Client: The target is a HEPN domain-containing protein from Euryarchaeota, possibly just one domain of it. Where does my antibody Fv sit on it?

Target: MSIILPEKVLKEMEKVSRREDALPEEIVGRAVIEFLKLNDPEMKAEIHENLCDKYLKDVEELMKKGNYVQASEKAWGAASQMLKAEAARRGVELRSHPALHRFVITIARERGAEEIRKLCPYASMLHQNFYETWLPKEMVAENIKDVKDFIKRLREGR

Starting Fv: VH: EVQLVESGGGLVQPGGSLRLSCAASGFTFKYNQMNWVRQAPGKGLEWVSYIASNGSRTYYADSVKGRFTISRDNAKNSLYLQMNSLRAEDTAVYYCAREELLLDSDYNLFTHLYWGQGTLVTVSS VL: DIVMTQSPLSLPVTPGEPASISCRSSQSLLDEYGGNSLDWYLQKPGQSPQLLIYLASNRLSGVPDRFSGSGSGTDFTLKISRVEAEDVGVYYCMQLYSLPTFGQGTRLEIK

Backbone model:
């Protein structure tokens, strides 16, 4: 399903997207849920879960094409979306990297899983720089495996 | 309008048992960690027990371990505390407490305890 | 378990004068993201505890600005710049770095 919006609306969405570290699909989904008066935390979480799943599929395709830099970015994007889904279920919309990081502390404490704090703190900015400049494909594949394991842990611990 | 309503308190003899209940409303109970905290008359607050949102992890204060059992029923939005082998020192108001996750106006994420009104348990011979 | 120690335990104050309450933890409450998981609660007579300060130094919306929290790691302080009659009650520090634990409480009274 495609949606066509006025060019000025698209430009305003780009500003919000950068400011809130949010995908256009997140912004549209939130707006539609609010307009339809469906303020259900599970529906908000589903937007993020669907994006997480889409990004994980994109990772597989990008790895097959040898595009390891983009695969790495999509993998960390998937992890970010999964964190946003878990927070949305708790009635909180994470809109910044500091909030994402602090939520990892919350979820790790809930699960009694200190390694979650180690796996995620989202050296995503650091990993993106390494992925973009120097990481061999074997290390990219290994990091993607760690991200997939992190996402799996978040889903199973629910 | 978040509400936590405790019930099941009362007078019981030493060695007896009581089951406390906490009815939750106004939030998604199954995604919230829960605690019991007690306060003996004229004394301070004492943490009693914790249960994870899905019920998979529980912890107890040493003073109640082996005698008290925390549980939850997420379909009924209810938290429970089964108290066995009660002692005089267990006399207290028992609070149901939600670990509530919030964002402040600067988008700082924090967790705090949201408290019910409490239910009085008196253990007396 | 993280032990929380408050002082003083009793604090009589003349209205309009300042008050200061100390809280010490047996281990650091500072996380890897710079937050201190230390809250201050006020329990007024006959009521459940109510949150005043979160993350050591942040006032909850609606809490008067005469309340301020400070400290990091293991040593924390709650200050009331000018005590009012409505401030009477017992003040507790609490940590949520791990399973909740509380200080002994500081009873603030008007003398």
């Amino acid at each position: 399903m495609s949606i066509i919006l006025p060019e000025k609306v698209l430009k305003e969405m780009e500003k919000v997207s950068r400011r809130e570290d949010a995908l256009p699909e997140e912004i549209v989904g939130r707006a539609v849920i609010e307009f339809l008066k469906l303020n259900d935390p599970e529906m908000k979480a589903e937007i993020h879960e669907n994006l997480c799943d889409k990004y994980l599929k994109d990772v597989e395709e990008l790895m097959k094409k040898g595009n390891y830099v983009q695969a790495s970015e999509k993998a960390w994007g998937a992890a970010s979306q999964m964190l946003k889904a878990e927070a949305a279920r708790r009635g909180v919309e994470l809109r910044s990297h500091p909030a994402l990081h602090r939520f990892v502390i919350t979820i790790a404490r809930e699960r009694g899983a200190e390694e979650i704090r180690k796996l995620c703190p989202y050296a995503s900015m650091l990993h993106q720089n390494f992925y973009e400049t120097w990481l061999p494909k074997e290390m990219v594949a290994e990091n993607i495996k760690d991200v997939k394991d992190f996402i799996k842990r978040l889903r199973e611990g629910r | 309008e978040v509400q936590l309503v405790e019930s099941g308190g009362g007078l019981v003899q030493p060695g007896g048992s009581l089951r406390l209940s906490c009815a939750a409303s106004g939030f998604t109970f199954k995604y919230n960690q829960m605690n019991w905290v007690r306060q003996a008359p004229g004394k301070g607050l004492e943490w009693v027990s914790y249960i994870a949102s899905n019920g998979s992890r529980t912890y107890y204060a040493d003073s109640v371990k082996g005698r008290f059992t925390i549980s939850r029923d997420n379909a009924k939005n209810s938290l429970y505390l089964q108290m066995n082998s009660l002692r005089a020192e267990d006399t207290a108001v028992y609070y149901c407490a939600r670990e509530e996750l919030l964002l402040d106006s600067d988008y700082n994420l924090f967790t705090h305890l949201y408290w019910g009104q409490g239910t009085l348990v008196t253990v007396s011979s | 378990d993280i032990v929380m120690t408050q002082s003083p335990l009793s604090l009589p104050v003349t209205p309009g004068e300042p008050a200061s309450i100390s809280c010490r933890s047996s281990q650091s409450l500072l996380d890897e993201y710079g937050g201190n998981s230390l809250d201050w609660y006020l329990q007024k007579p006959g009521q459940s505890p109510q949150l005043l300060i979160y993350l050591a130094s942040n006032r909850l919306s609606g809490v008067p600005d005469r309340f301020s929290g400070s400290g990091s790691g293991t040593d924390f302080t709650l200050k009331i710049s000018r005590v009012e009659a409505e401030d009477v009650g017992v003040y507790y520090c609490m940590q949520l770095y791990s399973l909740p634990t509380f200080g002994q409480g500081t009873r603030l009274e008007i003398k």

Consultant: On an arginine-rich patch of helices and loops, mainly from target Arg89 to Arg117. Every structure and binding effect here is computed, not measured. Numbering runs sequentially along each chain, and each candidate is compared with the parent sequence, the best design up to that point.

Client: What happens with heavy-chain Tyr31 to Asn and Arg57 to Lys?

Consultant: The pair is predicted to be damaging. Tyr31 hydrogen-bonds to target Glu42 and lies against Arg89 and Arg90, whereas the smaller Asn only bonds to the Arg89 backbone. Lys57 keeps target Arg111 but loses Gly112.

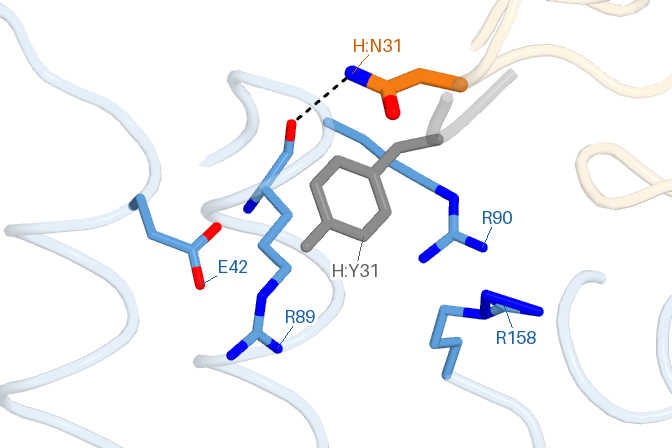
Heavy-chain Tyr31 to Asn, old side chain gray and new orange, with target Glu42, Arg89 and Arg90 in blue. These views use one predicted model apiece and draw its polar contacts as dashes; the discussion ignores those that don't recur across predictions.

Client: And heavy-chain Asn54 to Ser with light-chain Glu32 to Asp?

Consultant: This candidate comes out behind in the prediction. Ser54 only grazes target Arg158, which Asn rests against, and Asp32 loses the salt bridge to target Arg117. Asp keeps the charge but probably lacks the reach.

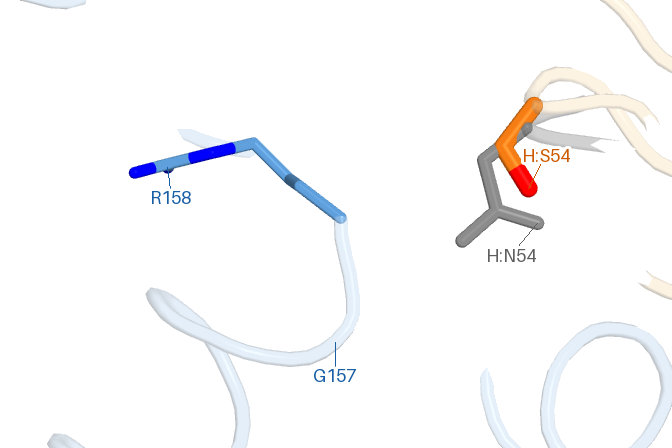
Heavy-chain Asn54 to Ser, near target Gly157 and Arg158.

Client: How about heavy-chain Arg57 to Phe and light-chain Tyr97 to Arg?

Consultant: Together they are predicted to be damaging. Like Lys, Phe57 touches target Arg111 but gives up Gly112. Light-chain position 97 merely brushes target Arg109 either way. Elsewhere, heavy-chain Leu109 loses its backbone hydrogen bond to target Arg102.

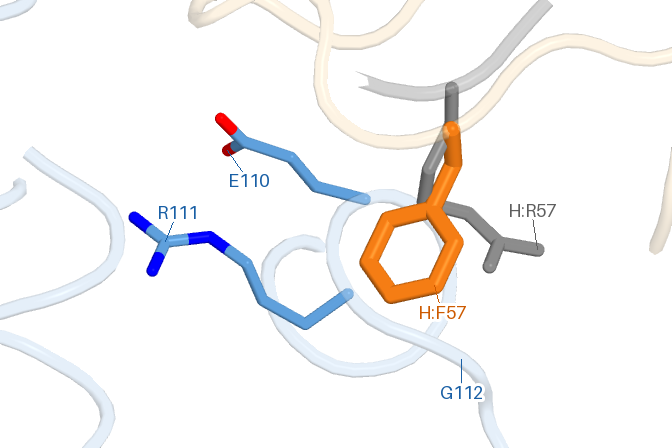
Heavy-chain Arg57 to Phe, beside target Glu110, Arg111 and Gly112.

Client: What of heavy-chain Thr28 to Lys and Leu103 to Ser?

Consultant: These are predicted to be tolerated, with no clear gain, so the parent sequence stays. Position 28 remains peripheral. Ser103 gives up most of Leu's contact with target Val92 and Glu93, though a new hydrogen bond from heavy-chain Tyr107 to target Glu20 may compensate.

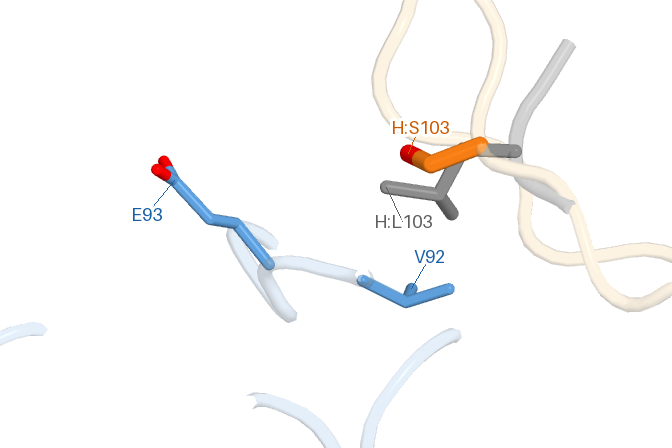
Heavy-chain Leu103 to Ser, with target Val92 and Glu93.

Client: Suppose heavy-chain Arg57 goes to Val and Tyr107 to Asp?

Consultant: That comes out ahead in the prediction, and both edits enter the parent sequence. Val57 keeps target Gly112 and removes a positive charge beside Arg111. Asp107 hydrogen-bonds to target Ser96, where Tyr only skims Arg95 and Ala99. Heavy-chain Tyr50, Ala52 and Ser53 also gain contacts along target Arg109 to Arg111, perhaps because the smaller Val lets their loop settle closer. Neither edit can be credited alone.

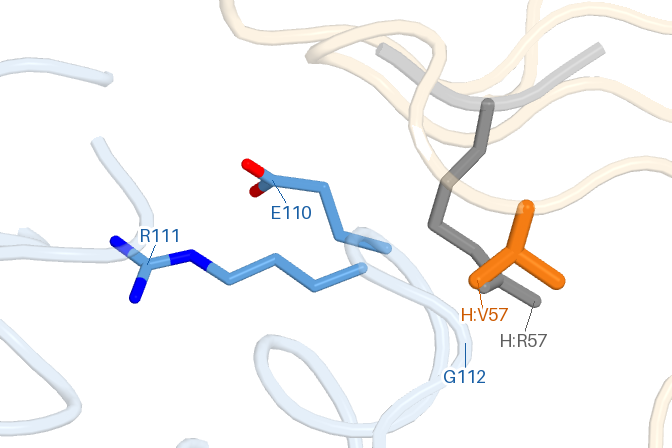
Heavy-chain Arg57 to Val, beside target Glu110, Arg111 and Gly112.

Client: And heavy-chain Leu103 to Pro with light-chain Leu96 to Met?

Consultant: The prediction puts this one behind. Met96 preserves Leu's contacts with target Arg109, but Pro103 lets go of target Val92, and heavy-chain Asp107 loses its bond to Ser96. Since the Ser103 candidate is tolerated, proline's constraint on the loop may matter more than the missing contact.

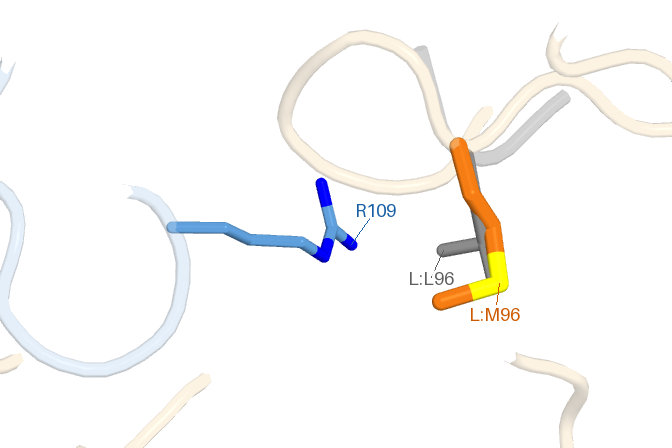
Light-chain Leu96 to Met, with target Arg109.

Client: What about heavy-chain Leu101 to Tyr and light-chain Tyr97 to Arg?

Consultant: They are predicted to be tolerated, about level with the parent sequence, which stays. Tyr101 retains target Phe103 and Thr106, trades Val92 for Arg90, and hydrogen-bonds to Glu110 and the Thr106 backbone. Light-chain Arg97, however, sits near target Arg117, and repulsion could cancel a gain.

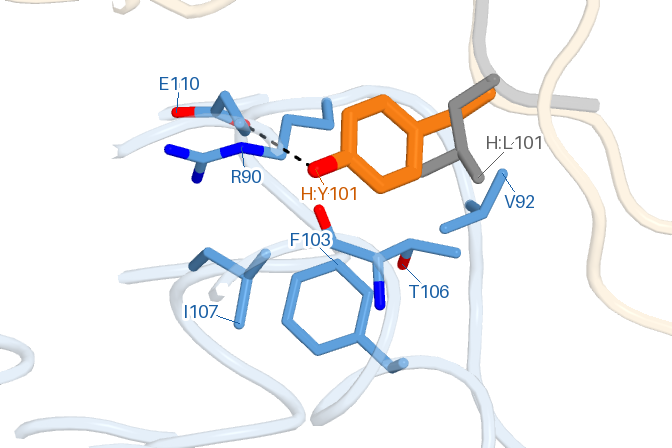
Heavy-chain Leu101 to Tyr, among target Arg90, Val92, Phe103, Thr106 and Glu110.

Client: How do heavy-chain Asp107 to Tyr and light-chain Ser98 to Asp fare?

Consultant: They are predicted to be severely damaging. Tyr107 exchanges the bond to target Ser96 for a bond and contact with Arg95. Asp98 keeps the backbone bond to target Arg109, but light-chain Leu96 no longer lies against that arginine. These modest shifts don't fully explain the size of the drop.

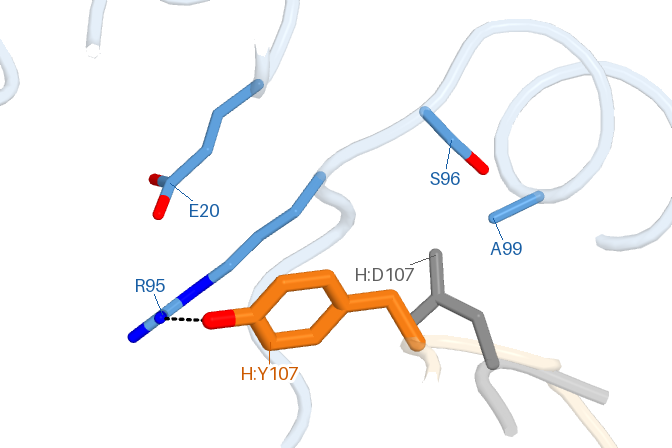
Heavy-chain Asp107 to Tyr, near target Arg95, Ser96 and Ala99.

Client: And heavy-chain Leu109 to Thr with light-chain Pro100 to Leu?

Consultant: This pair comes out far behind in the prediction. Leu109 nestles against target Leu94, Arg102 and Phe103, a largely greasy surface that the shorter, more polar Thr hardly reaches. Light-chain Leu100 loses Pro's faint contact with target Arg109 and might also reshape its loop.

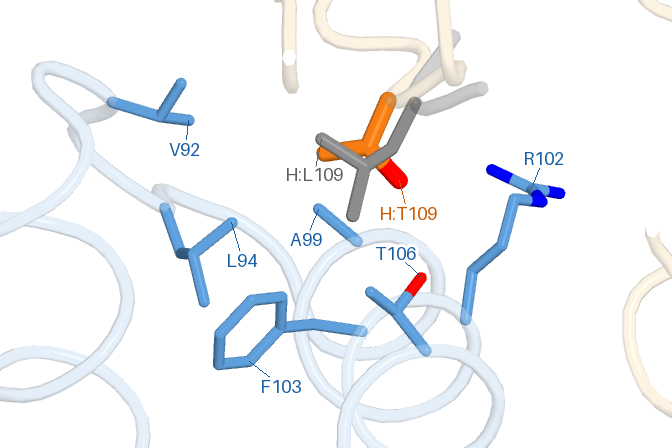
Heavy-chain Leu109 to Thr, with target Leu94, Arg102 and Phe103.

Client: What if heavy-chain Tyr31 to Asn is paired with Asp107 to Tyr?

Consultant: The combination is predicted to be damaging. Asn31 bonds to the target Arg89 backbone and touches Arg90, but again loses Glu42. Tyr107 leans on target Glu20 and Arg95 instead of bonding to Ser96, and heavy-chain Tyr50 loses its bonds to the target backbone.

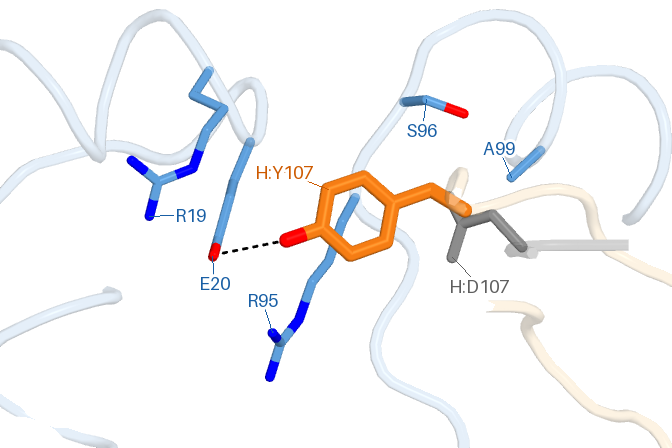
Heavy-chain Asp107 to Tyr, near target Glu20, Arg95 and Ser96.

Client: How about heavy-chain Asn54 to Leu and light-chain Pro100 to Asn?

Consultant: In the prediction, they come out behind. Asn54 hydrogen-bonds to the backbone of target Gly157. Leu's side chain cannot, and rests against Arg158 instead, while heavy-chain Ser53 loses its backbone bond to target Glu110. Light-chain position 100 stays marginal.

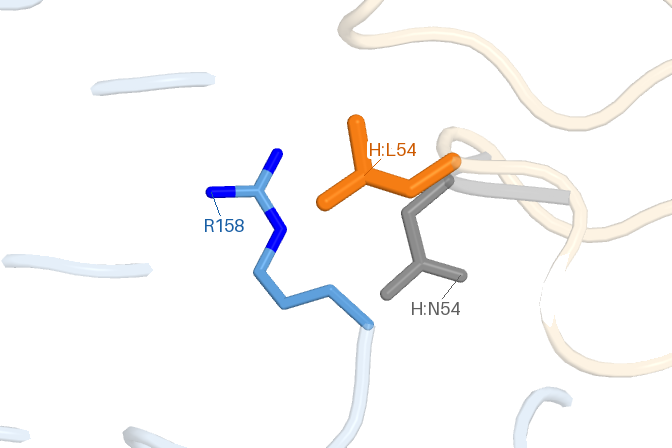
Heavy-chain Asn54 to Leu near target Arg158, with the old binder overlaid on the new pose.

Client: And heavy-chain Tyr50 to Gly with Leu101 to Tyr?

Consultant: These are predicted to be advantageous, and both join the parent sequence. Gly50 surrenders Tyr's bonds to the backbone of target Arg109 and Glu110. Tyr101, though, spans target Arg90, Phe103 and Thr106 and hydrogen-bonds to Glu110, while heavy-chain Leu109 picks up Val92. The ring may fill this partly polar pocket better than Leu, here without light-chain Arg97 to offset it, but Gly50 could contribute too.

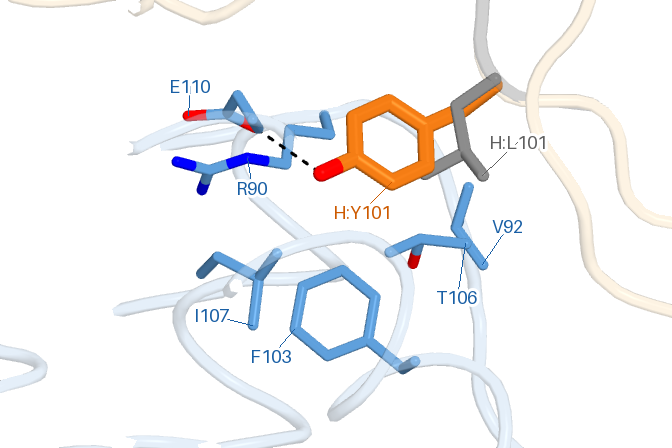
Heavy-chain Leu101 to Tyr, among target Arg90, Phe103, Thr106 and Glu110.

Client: What about heavy-chain Asn54 to Glu and Asp107 to Phe?

Consultant: Here the edits are predicted to be very damaging. Glu54 loses the bond to target Gly157 and finds no lasting replacement. Asp107 only skims the target in this parent sequence, and Phe adds contact with Arg95, but heavy-chain Val57 loses target Gly112 and heavy-chain Leu109 its bond to Arg102.

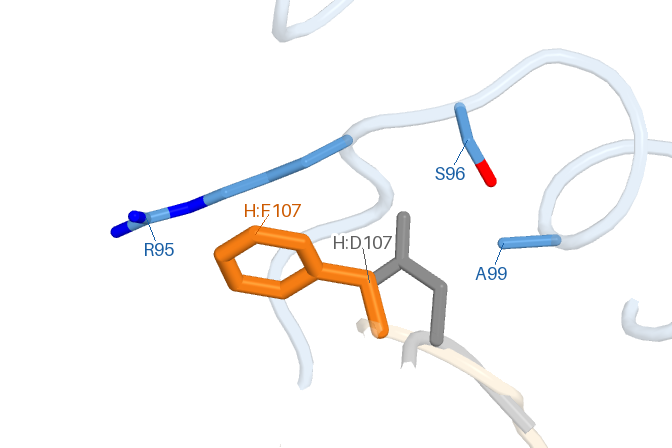
Heavy-chain Asp107 to Phe, near target Arg95, Ser96 and Ala99.

Client: And heavy-chain Tyr31 to Phe with Tyr101 to Arg?

Consultant: The candidate comes out far behind in the prediction. Phe31 keeps Tyr's contacts with target Arg89 and Arg90. Arg101 forms a salt bridge with target Glu110, but abandons Phe103 and brings positive charge close to Arg90, making it the likelier cause.

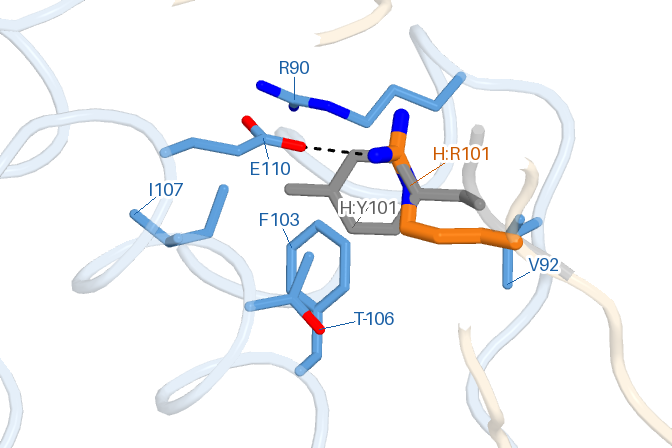
Heavy-chain Tyr101 to Arg, among target Arg90, Phe103, Thr106 and Glu110.

Client: Which design is best overall?

Consultant: The one with heavy-chain Tyr50 to Gly, Arg57 to Val, Leu101 to Tyr and Tyr107 to Asp. It comes out far ahead of the start in the prediction, with a confidently modelled interface.

Final Fv: VH: EVQLVESGGGLVQPGGSLRLSCAASGFTFKYNQMNWVRQAPGKGLEWVSGIASNGSVTYYADSVKGRFTISRDNAKNSLYLQMNSLRAEDTAVYYCAREEYLLDSDDNLFTHLYWGQGTLVTVSS VL: DIVMTQSPLSLPVTPGEPASISCRSSQSLLDEYGGNSLDWYLQKPGQSPQLLIYLASNRLSGVPDRFSGSGSGTDFTLKISRVEAEDVGVYYCMQLYSLPTFGQGTRLEIK

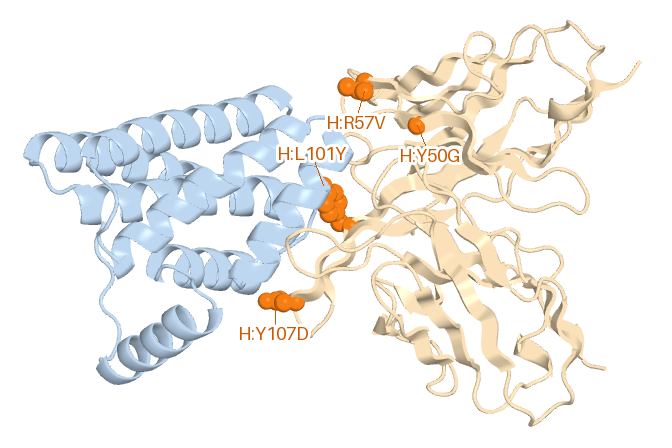
The whole final complex, target pale blue and binder pale orange, with side chains that differ from the start as orange spheres.

Client: So what does this target want from a binder?

Consultant: The predictions favor a hydrophobic and aromatic center, with heavy-chain Leu109 and Tyr101 covering target Phe103 and Tyr101 also bonding to Glu110. Around it, acidic side chains meet target arginines: heavy-chain Glu99 with Arg109, light-chain Asp31 with Arg102, and light-chain Glu32 with Arg117. On the heavy chain, they also favor Tyr31 against target Arg89 and Arg90, Asn54 bonding to Gly157, compact Val at 57, and Asp over an aromatic at 107.

They disfavor new positive charge near the target's arginines, shortening light-chain Glu32 or heavy-chain Leu109, and replacing light-chain Pro100 or putting proline at heavy-chain 103. Because the edits come in pairs, each preference at a single position remains an inference.